# Side-chain replacements in a minibinder against general stress protein 26

The binding site on general stress protein 26 from Bacillales posed a mixed chemical problem. Hydrophobic side chains on its strands lay among acidic loops and lysine-bearing helices, so a binder had to cover nonpolar surface while accommodating charges of both signs.

Target sequence: MSNNDVKNQILSVLDDYTIGTLATIQDGKPYSRFMMFFHEDLVLYTATNKDTHKVEELEKNPYVHILLGYDGQGWSDPYVEVEAKVNVETNEELKKKFWNEKLKEWIKSPDDPNYLLLQLTPERMRYFDKAGSKPKEI

Starting binder, 73 residues: DNFLSDAAQKRLVSRMNMSQLLLVMRVLRHRLKALKRQGASKKAIRTVKRAMELTIIEFMKRPDFDGNGKDQQ

Here is the predicted structure of the unmutated complex.
């Protein structure tokens, strides 16, 4: 299987799963939560309210881990692990592109002053055909 | 293959815990993939996508979901 085939498998998982797990580090300890993810090519994004503790954590340590596809229910489903570095994305066109009505309870519009778009630049991506399989890397 | 109105779907999922919501999301995801592979109508696909959207919205409202909104200390 070529690198282009592995990339396409990763993109398929990113297309199929919008809810995944984001792990952050606070004072040397890991914390995780469910988040909604978006992507352009292999670069991931997530939207958050800037007045949250996760934003404070990321200012101190911008390295994160992302799990998409594995939800504890589908052992035979493919999934992706991503090691990434977080940056604040300030591009207003991307903020408008990724805002959607599912976010409305927390971010009222694409112009909401509390709307913070996070760019998650992958440093390592691993694709698994199913739980327990040998990963394929890009 | 029979999907509820938006109001009925919202009422149904509002009664579920997070584990049940994850299960519903998984079922709808698999159904959506099957419909796309079968070349189902745009209406059938949109109906499943809408049910998925409403389920995701409910999942994100739960107090233990802290992703795109307020975190707990």
């Amino acid at each position: 299987m070529s690198n282009n085939d592995v990339k396409n498998q990763i993109l398929s998982v990113l297309d199929d799963y919008t809810i995944g797990t984001l792990a952050t580090i606070q004072d040397g300890k890991p914390y995780s939560r469910f988040m909604m993810f978006f992507h352009e090519d292999l670069v991931l994004y997530t939207a958050t309210n800037k007045d949250t503790h996760k934003v404070e954590e990321l200012e101190k340590n911008p390295y994160v881990h992302i799990l998409l596809g594995y939800d504890g229910q589908g052992w035979s489903d493919p999934y992706v692990e991503v090691e990434a570095k977080v940056n604040v994305e300030t591009n207003e066109e991307l903020k408008k592109k990724f805002w959607n009505e599912k976010l409305k309870e927390w971010i009222k519009s694409p112009d909401d002053p509390n709307y913070l778009l996070l760019q998650l630049t992958p440093e390592r991506m691993r694709y698994f055909d199913k739980a327990g399989s040998k990963p394929k890397e890009i | 293959d029979n999907f509820l109105s938006d109001a009925a779907q919202k009422r149904l999922v509002s009664r579920m815990n997070m584990s049940q919501l994850l299960l519903v999301m998984r079922v709808l995801r698999h159904r959506l993939k099957a419909l796309k592979r079968q070349g189902a109508s745009k209406k059938a696909i949109r109906t499943v996508k809408r049910a998925m959207e409403l389920t995701i919205i409910e999942f994100m409202k739960r107090p233990d979901f802290d992703g795109n909104g307020k975190d707990q200390q």

All structures and binding effects described here were computed, and none was measured. The binder met the target through its second and third helices and the following loop. Each step modified the running best, initially the starting design.

## 1. Positions 57 and 65

Glutamine in place of Ile57, with serine in place of Phe65, was predicted to diminish binding. Ile57 had rested against target Lys102, and Phe65 against target Phe34 and Met35. The variant could not be placed reliably. Lost hydrophobic contact was a plausible cause, although neither replacement was isolated.

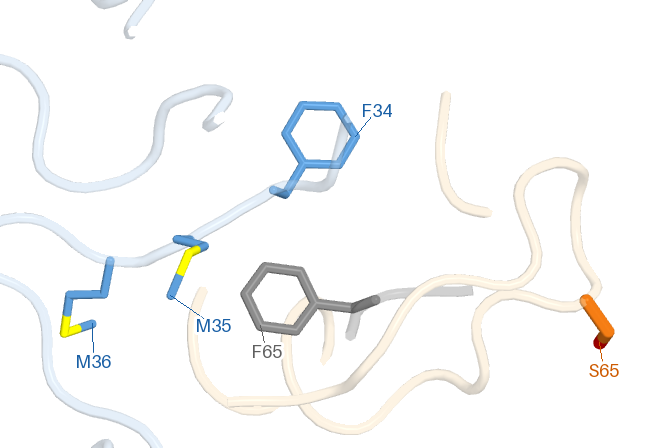
Serine (orange) in place of Phe65 (gray), overlaid on the earlier pose, with target Phe34, Met35 and Met36 (blue). The close-ups each come from a single predicted structure, whose polar contacts are dashed; the discussion ignores those that don't recur across predictions.

## 2. Position 64

Glutamate in place of Asp64 was predicted to boost binding and entered the running best. The aspartate had lacked a steady partner, whereas Glu64 lay against target Phe34 and formed a backbone-to-backbone hydrogen bond with it. Binder Asp66 gained a similar bond, suggesting that the loop had settled differently along the target strand.

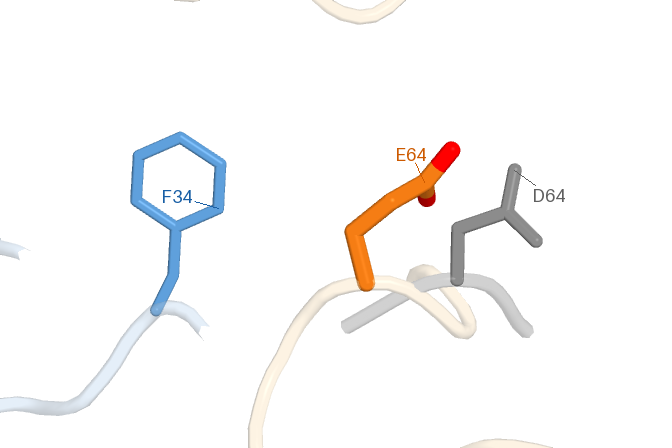
Glutamate in place of Asp64, beside target Phe34.

## 3. Positions 59 and 65

Isoleucine in place of Phe59 and glycine in place of Phe65 were together predicted to destabilize the complex severely. Between them, the rings had covered target Ile19, Phe34, Met35 and Met36. No dependable pose remained, perhaps because too much of that nonpolar cover had gone.

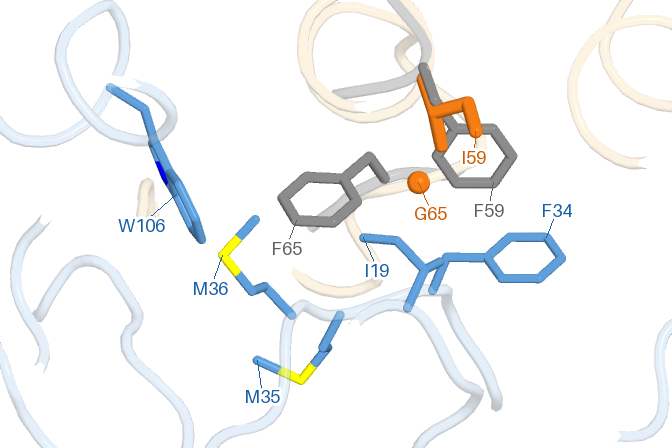
Isoleucine and glycine in place of Phe59 and Phe65, overlaid on the earlier pose near target Ile19, Phe34 and Met36.

## 4. Position 29

With methionine in place of Arg29, binding was predicted to diminish sharply. The arginine, on helix 2, had touched target Asp16 and Tyr17 and hydrogen-bonded to the Asp16 backbone. That bond may have mattered in this particular design, but the variant's placement was too uncertain to tell.

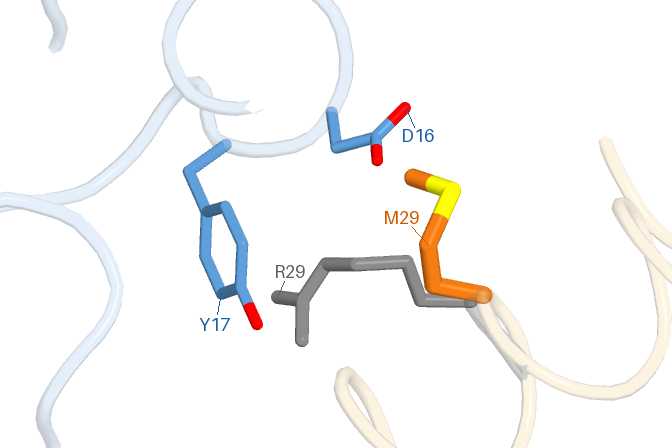
Methionine in place of Arg29, overlaid on the earlier pose near target Asp16 and Tyr17.

## 5. Position 66

Asparagine in place of Asp66 was predicted to destabilize the complex greatly. The aspartate had formed a salt bridge with target Lys54, hydrogen-bonded to target Thr48 and the Phe34 backbone, and touched Met35. Asparagine kept no steady contact, and binder Glu64 also lost target Phe34. Since the side chains are similar in size, the negative charge probably anchored the loop.

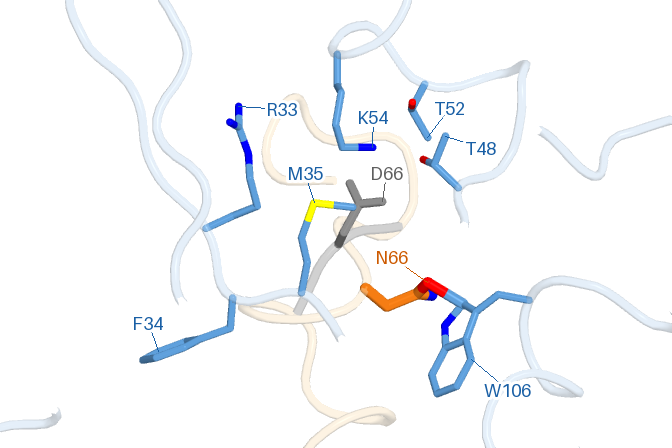
Asparagine in place of Asp66, with target Phe34, Met35, Thr48 and Lys54.

## 6. Position 30

Lysine in place of His30 left predicted binding essentially unchanged and was not retained. A hydrogen bond from helix 2 to target Asp77 became a salt bridge, whose attraction may have been offset by the cost of desolvating the charges.

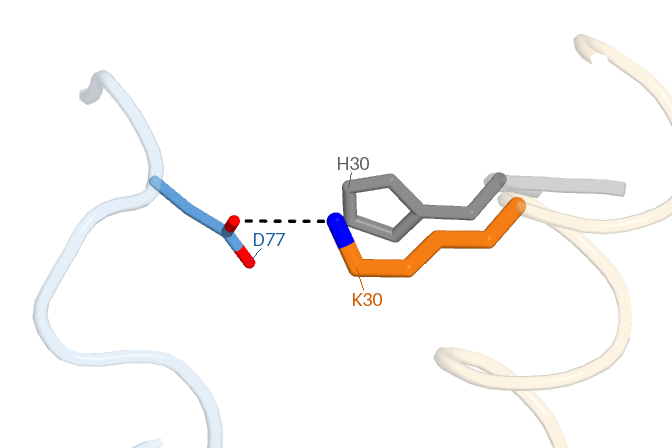
Lysine in place of His30, beside target Asp77.

## 7. Position 19

Asparagine in place of Ser19 made no appreciable difference to predicted stability, so serine stayed. Both small polar residues only grazed target Gln73 from helix 2.

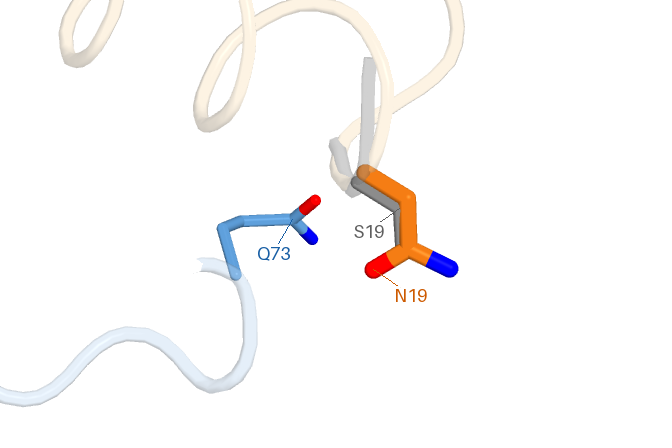
Asparagine in place of Ser19, beside target Gln73.

## 8. Positions 29 and 64

Phenylalanine in place of Arg29, combined with aspartate in place of Glu64, was predicted to diminish binding markedly. The pair removed the arginine's hydrogen bond to target Asp16 and reversed step 2, which had added contact with target Phe34. No reliable pose emerged, and either replacement could have been responsible.

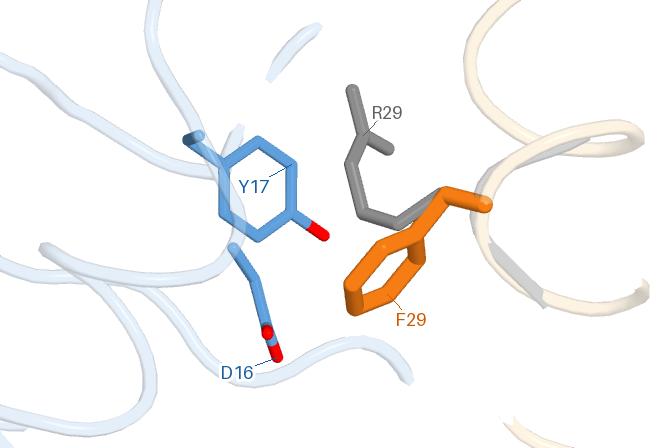
Phenylalanine in place of Arg29, overlaid on the earlier pose near target Asp16 and Tyr17.

## 9. Positions 59 and 65

Methionine in place of Phe59 and lysine in place of Phe65 were predicted to destabilize the complex strongly. The variant's position was unresolved, but a charge would probably be ill suited to target Phe34, Met35 and Met36, where Phe65 had sat. Losing the other ring from target Ile19 and Phe34 may also have contributed.

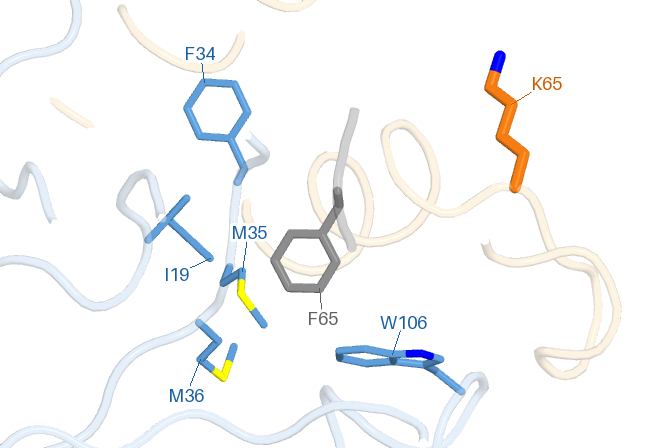
Lysine in place of Phe65, overlaid on the earlier pose near target Phe34, Met35 and Met36.

## 10. Positions 66 and 72

Asparagine in place of Asp66, now with glutamate in place of Gln72, was predicted to diminish binding. Position 66 again lost its contacts, including the salt bridge to target Lys54, and binder Glu64 again released target Phe34. The penalty was smaller than in step 5, though the faint contact of Glu72 with target Thr52 and His53 hardly explained why.

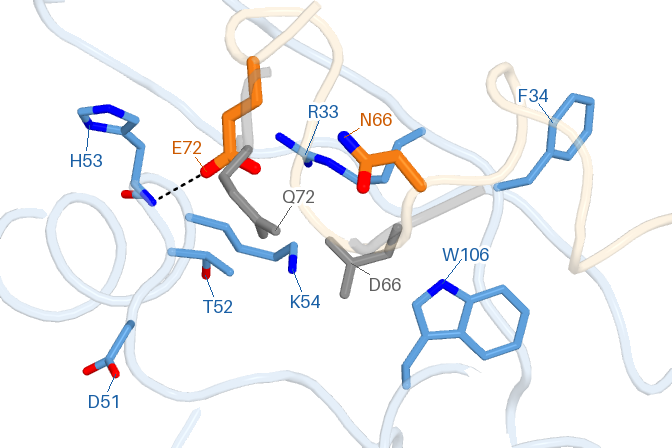
Asparagine and glutamate in place of Asp66 and Gln72, with target Thr52, His53 and Lys54.

## 11. Positions 53 and 59

Aspartate in place of Glu53 and isoleucine in place of Phe59 were predicted to stabilize the complex, and both joined Glu64 in the running best. On helix 3, Glu53 had only brushed target Lys102, whereas Asp53 lay against it and formed a salt bridge. Ile59 gave up target Phe34 and merely grazed target Ile19, but binder Leu22 now reached Phe34, and binder Ser19 hydrogen-bonded to target Gln73.

Neither replacement could be credited alone. However, the tolerance of isoleucine here suggested that losing Phe65 had been the greater problem in step 3.

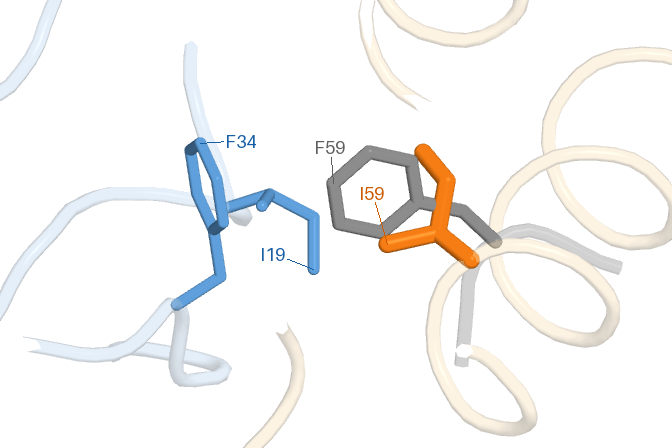
Isoleucine in place of Phe59, with target Ile19 and Phe34.

## 12. Position 29

Methionine in place of Arg29 was this time predicted to boost binding, and it was carried forward. Met29 lay against target Asp16 and Tyr17 without the arginine's hydrogen bond. Meanwhile, binder Arg26 gained contact with target Tyr17 and hydrogen bonds to it and to the backbone of target Gly69. These may have compensated, although the contacts did not explain why step 4 had differed. The effect evidently depended on the rest of the binder, which now carried Asp53 and Ile59.

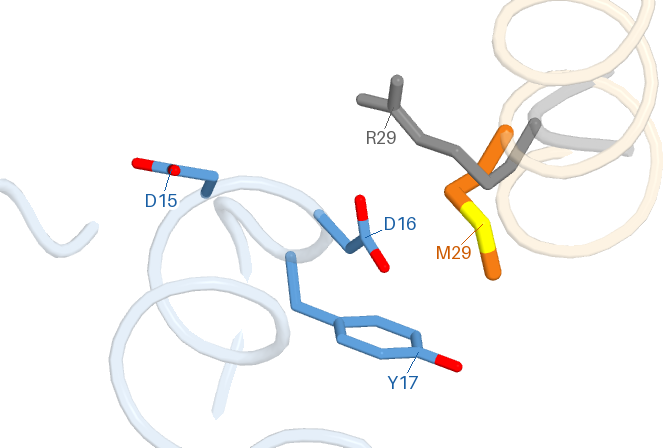
Methionine in place of Arg29, with target Asp15, Asp16 and Tyr17.

## 13. Position 64

Valine in place of Glu64 was predicted to diminish binding steeply. Valine preserved both the backbone hydrogen bond and the packing with target Phe34, so local contacts did not account for the result. Farther away, binder Ser19 lost its hydrogen bonds to target Gln73 and binder Leu22 left target Asp71, possibly reflecting a shift of helix 2.

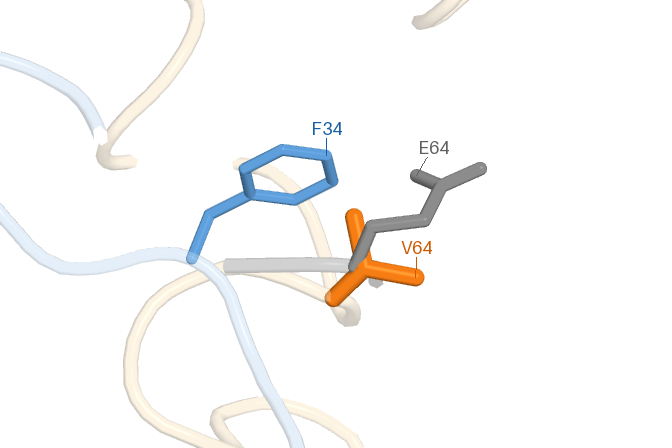
Valine in place of Glu64, beside target Phe34.

## 14. Position 59

For tyrosine in place of Ile59, the prediction was a greatly destabilized complex. Isoleucine had rested on target Ile19, while the variant had no trustworthy pose. Phenylalanine had been accommodated earlier, so the difficulty may have been the added hydroxyl, or an interface that no longer left room for a ring.

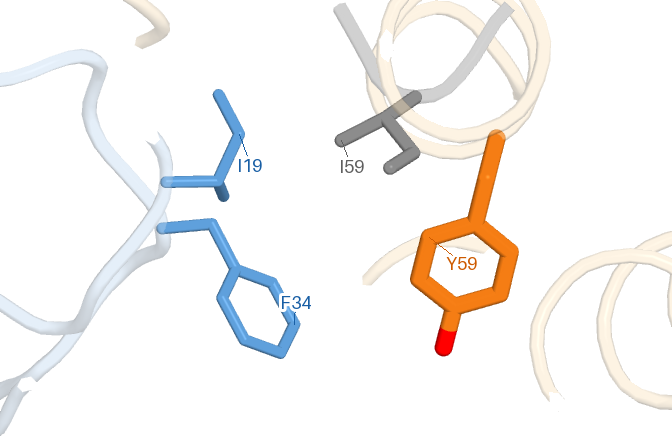
Tyrosine in place of Ile59, with target Ile19 and Phe34.

## 15. Position 72

Alanine in place of Gln72 was predicted to leave binding much as it was, and glutamine was kept. This loop residue had only skimmed target His53, so alanine, which had no steady partner, probably sacrificed little.

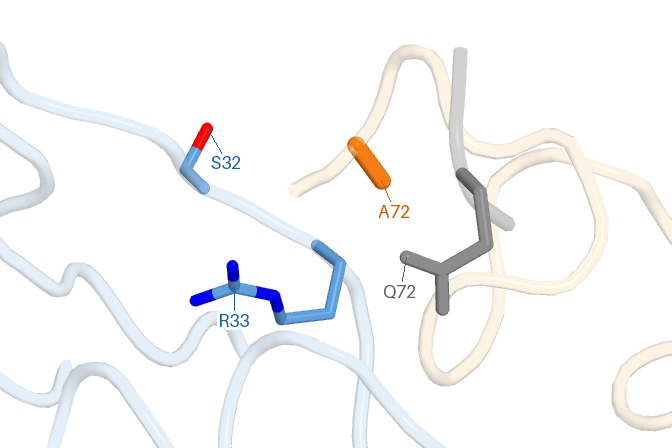
Alanine in place of Gln72, with the old binder overlaid on the new pose near target Ser32 and Arg33.

## 16. Positions 18 and 22

Arginine in place of Met18, together with valine in place of Leu22, was predicted to destabilize the complex severely. Both original residues had reached from helix 2 to target Phe34, and Leu22 also to target Asp71. The variant could not be positioned with confidence. A charge beside the ring, a shorter side chain, or both may have disrupted the packing.

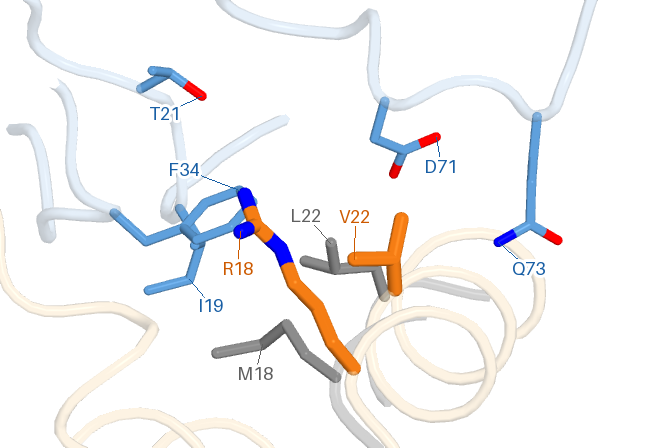
Arginine and valine in place of Met18 and Leu22, overlaid on the earlier pose near target Phe34 and Asp71.

## What the predictions favored

The best design overall came from step 12 and carried Met29, Asp53, Ile59 and Glu64. It was predicted to bind far better than the start, with a confidently modelled interface.

Final sequence: DNFLSDAAQKRLVSRMNMSQLLLVMRVLMHRLKALKRQGASKKAIRTVKRAMDLTIIEIMKRPEFDGNGKDQQ

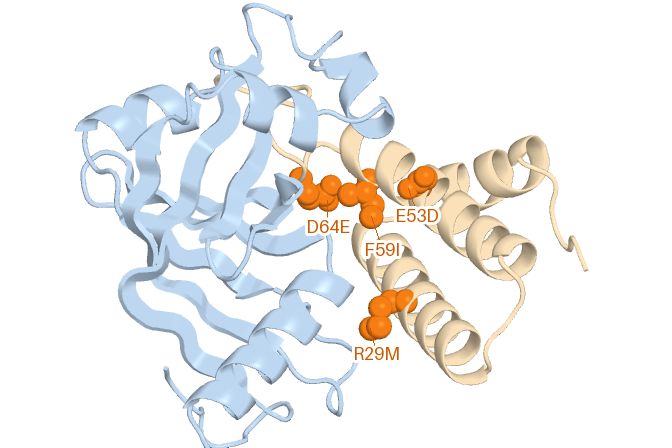
The final complex, with the target pale blue, the binder pale orange and side chains differing from the start as orange spheres.

The predictions favored nonpolar cover for the target's strands. Binder Met18, Leu22 and Phe65 surrounded target Phe34, binder Ile56 and Ile59 met target Ile19, and binder Met60 met target Met36. In the loop, glutamate was preferred to aspartate or valine at position 64, where the backbone paired with target Phe34.

Complementary charges bordered this core. Binder Asp66, the best supported, paired with target Lys54, and binder Asp53 with target Lys102. Binder Arg26 and Lys33, which were never varied, engaged target aspartates. Methionine was favored at position 29 only once Asp53 and Ile59 were present, while the single replacements at positions 19, 30 and 72 were neutral.

The predictions argued against neutralizing Asp66 or placing tyrosine at position 59. On the less direct evidence of paired replacements, they also disfavored a small or charged residue in place of Phe65, and added charge or reduced bulk at positions 18 and 22.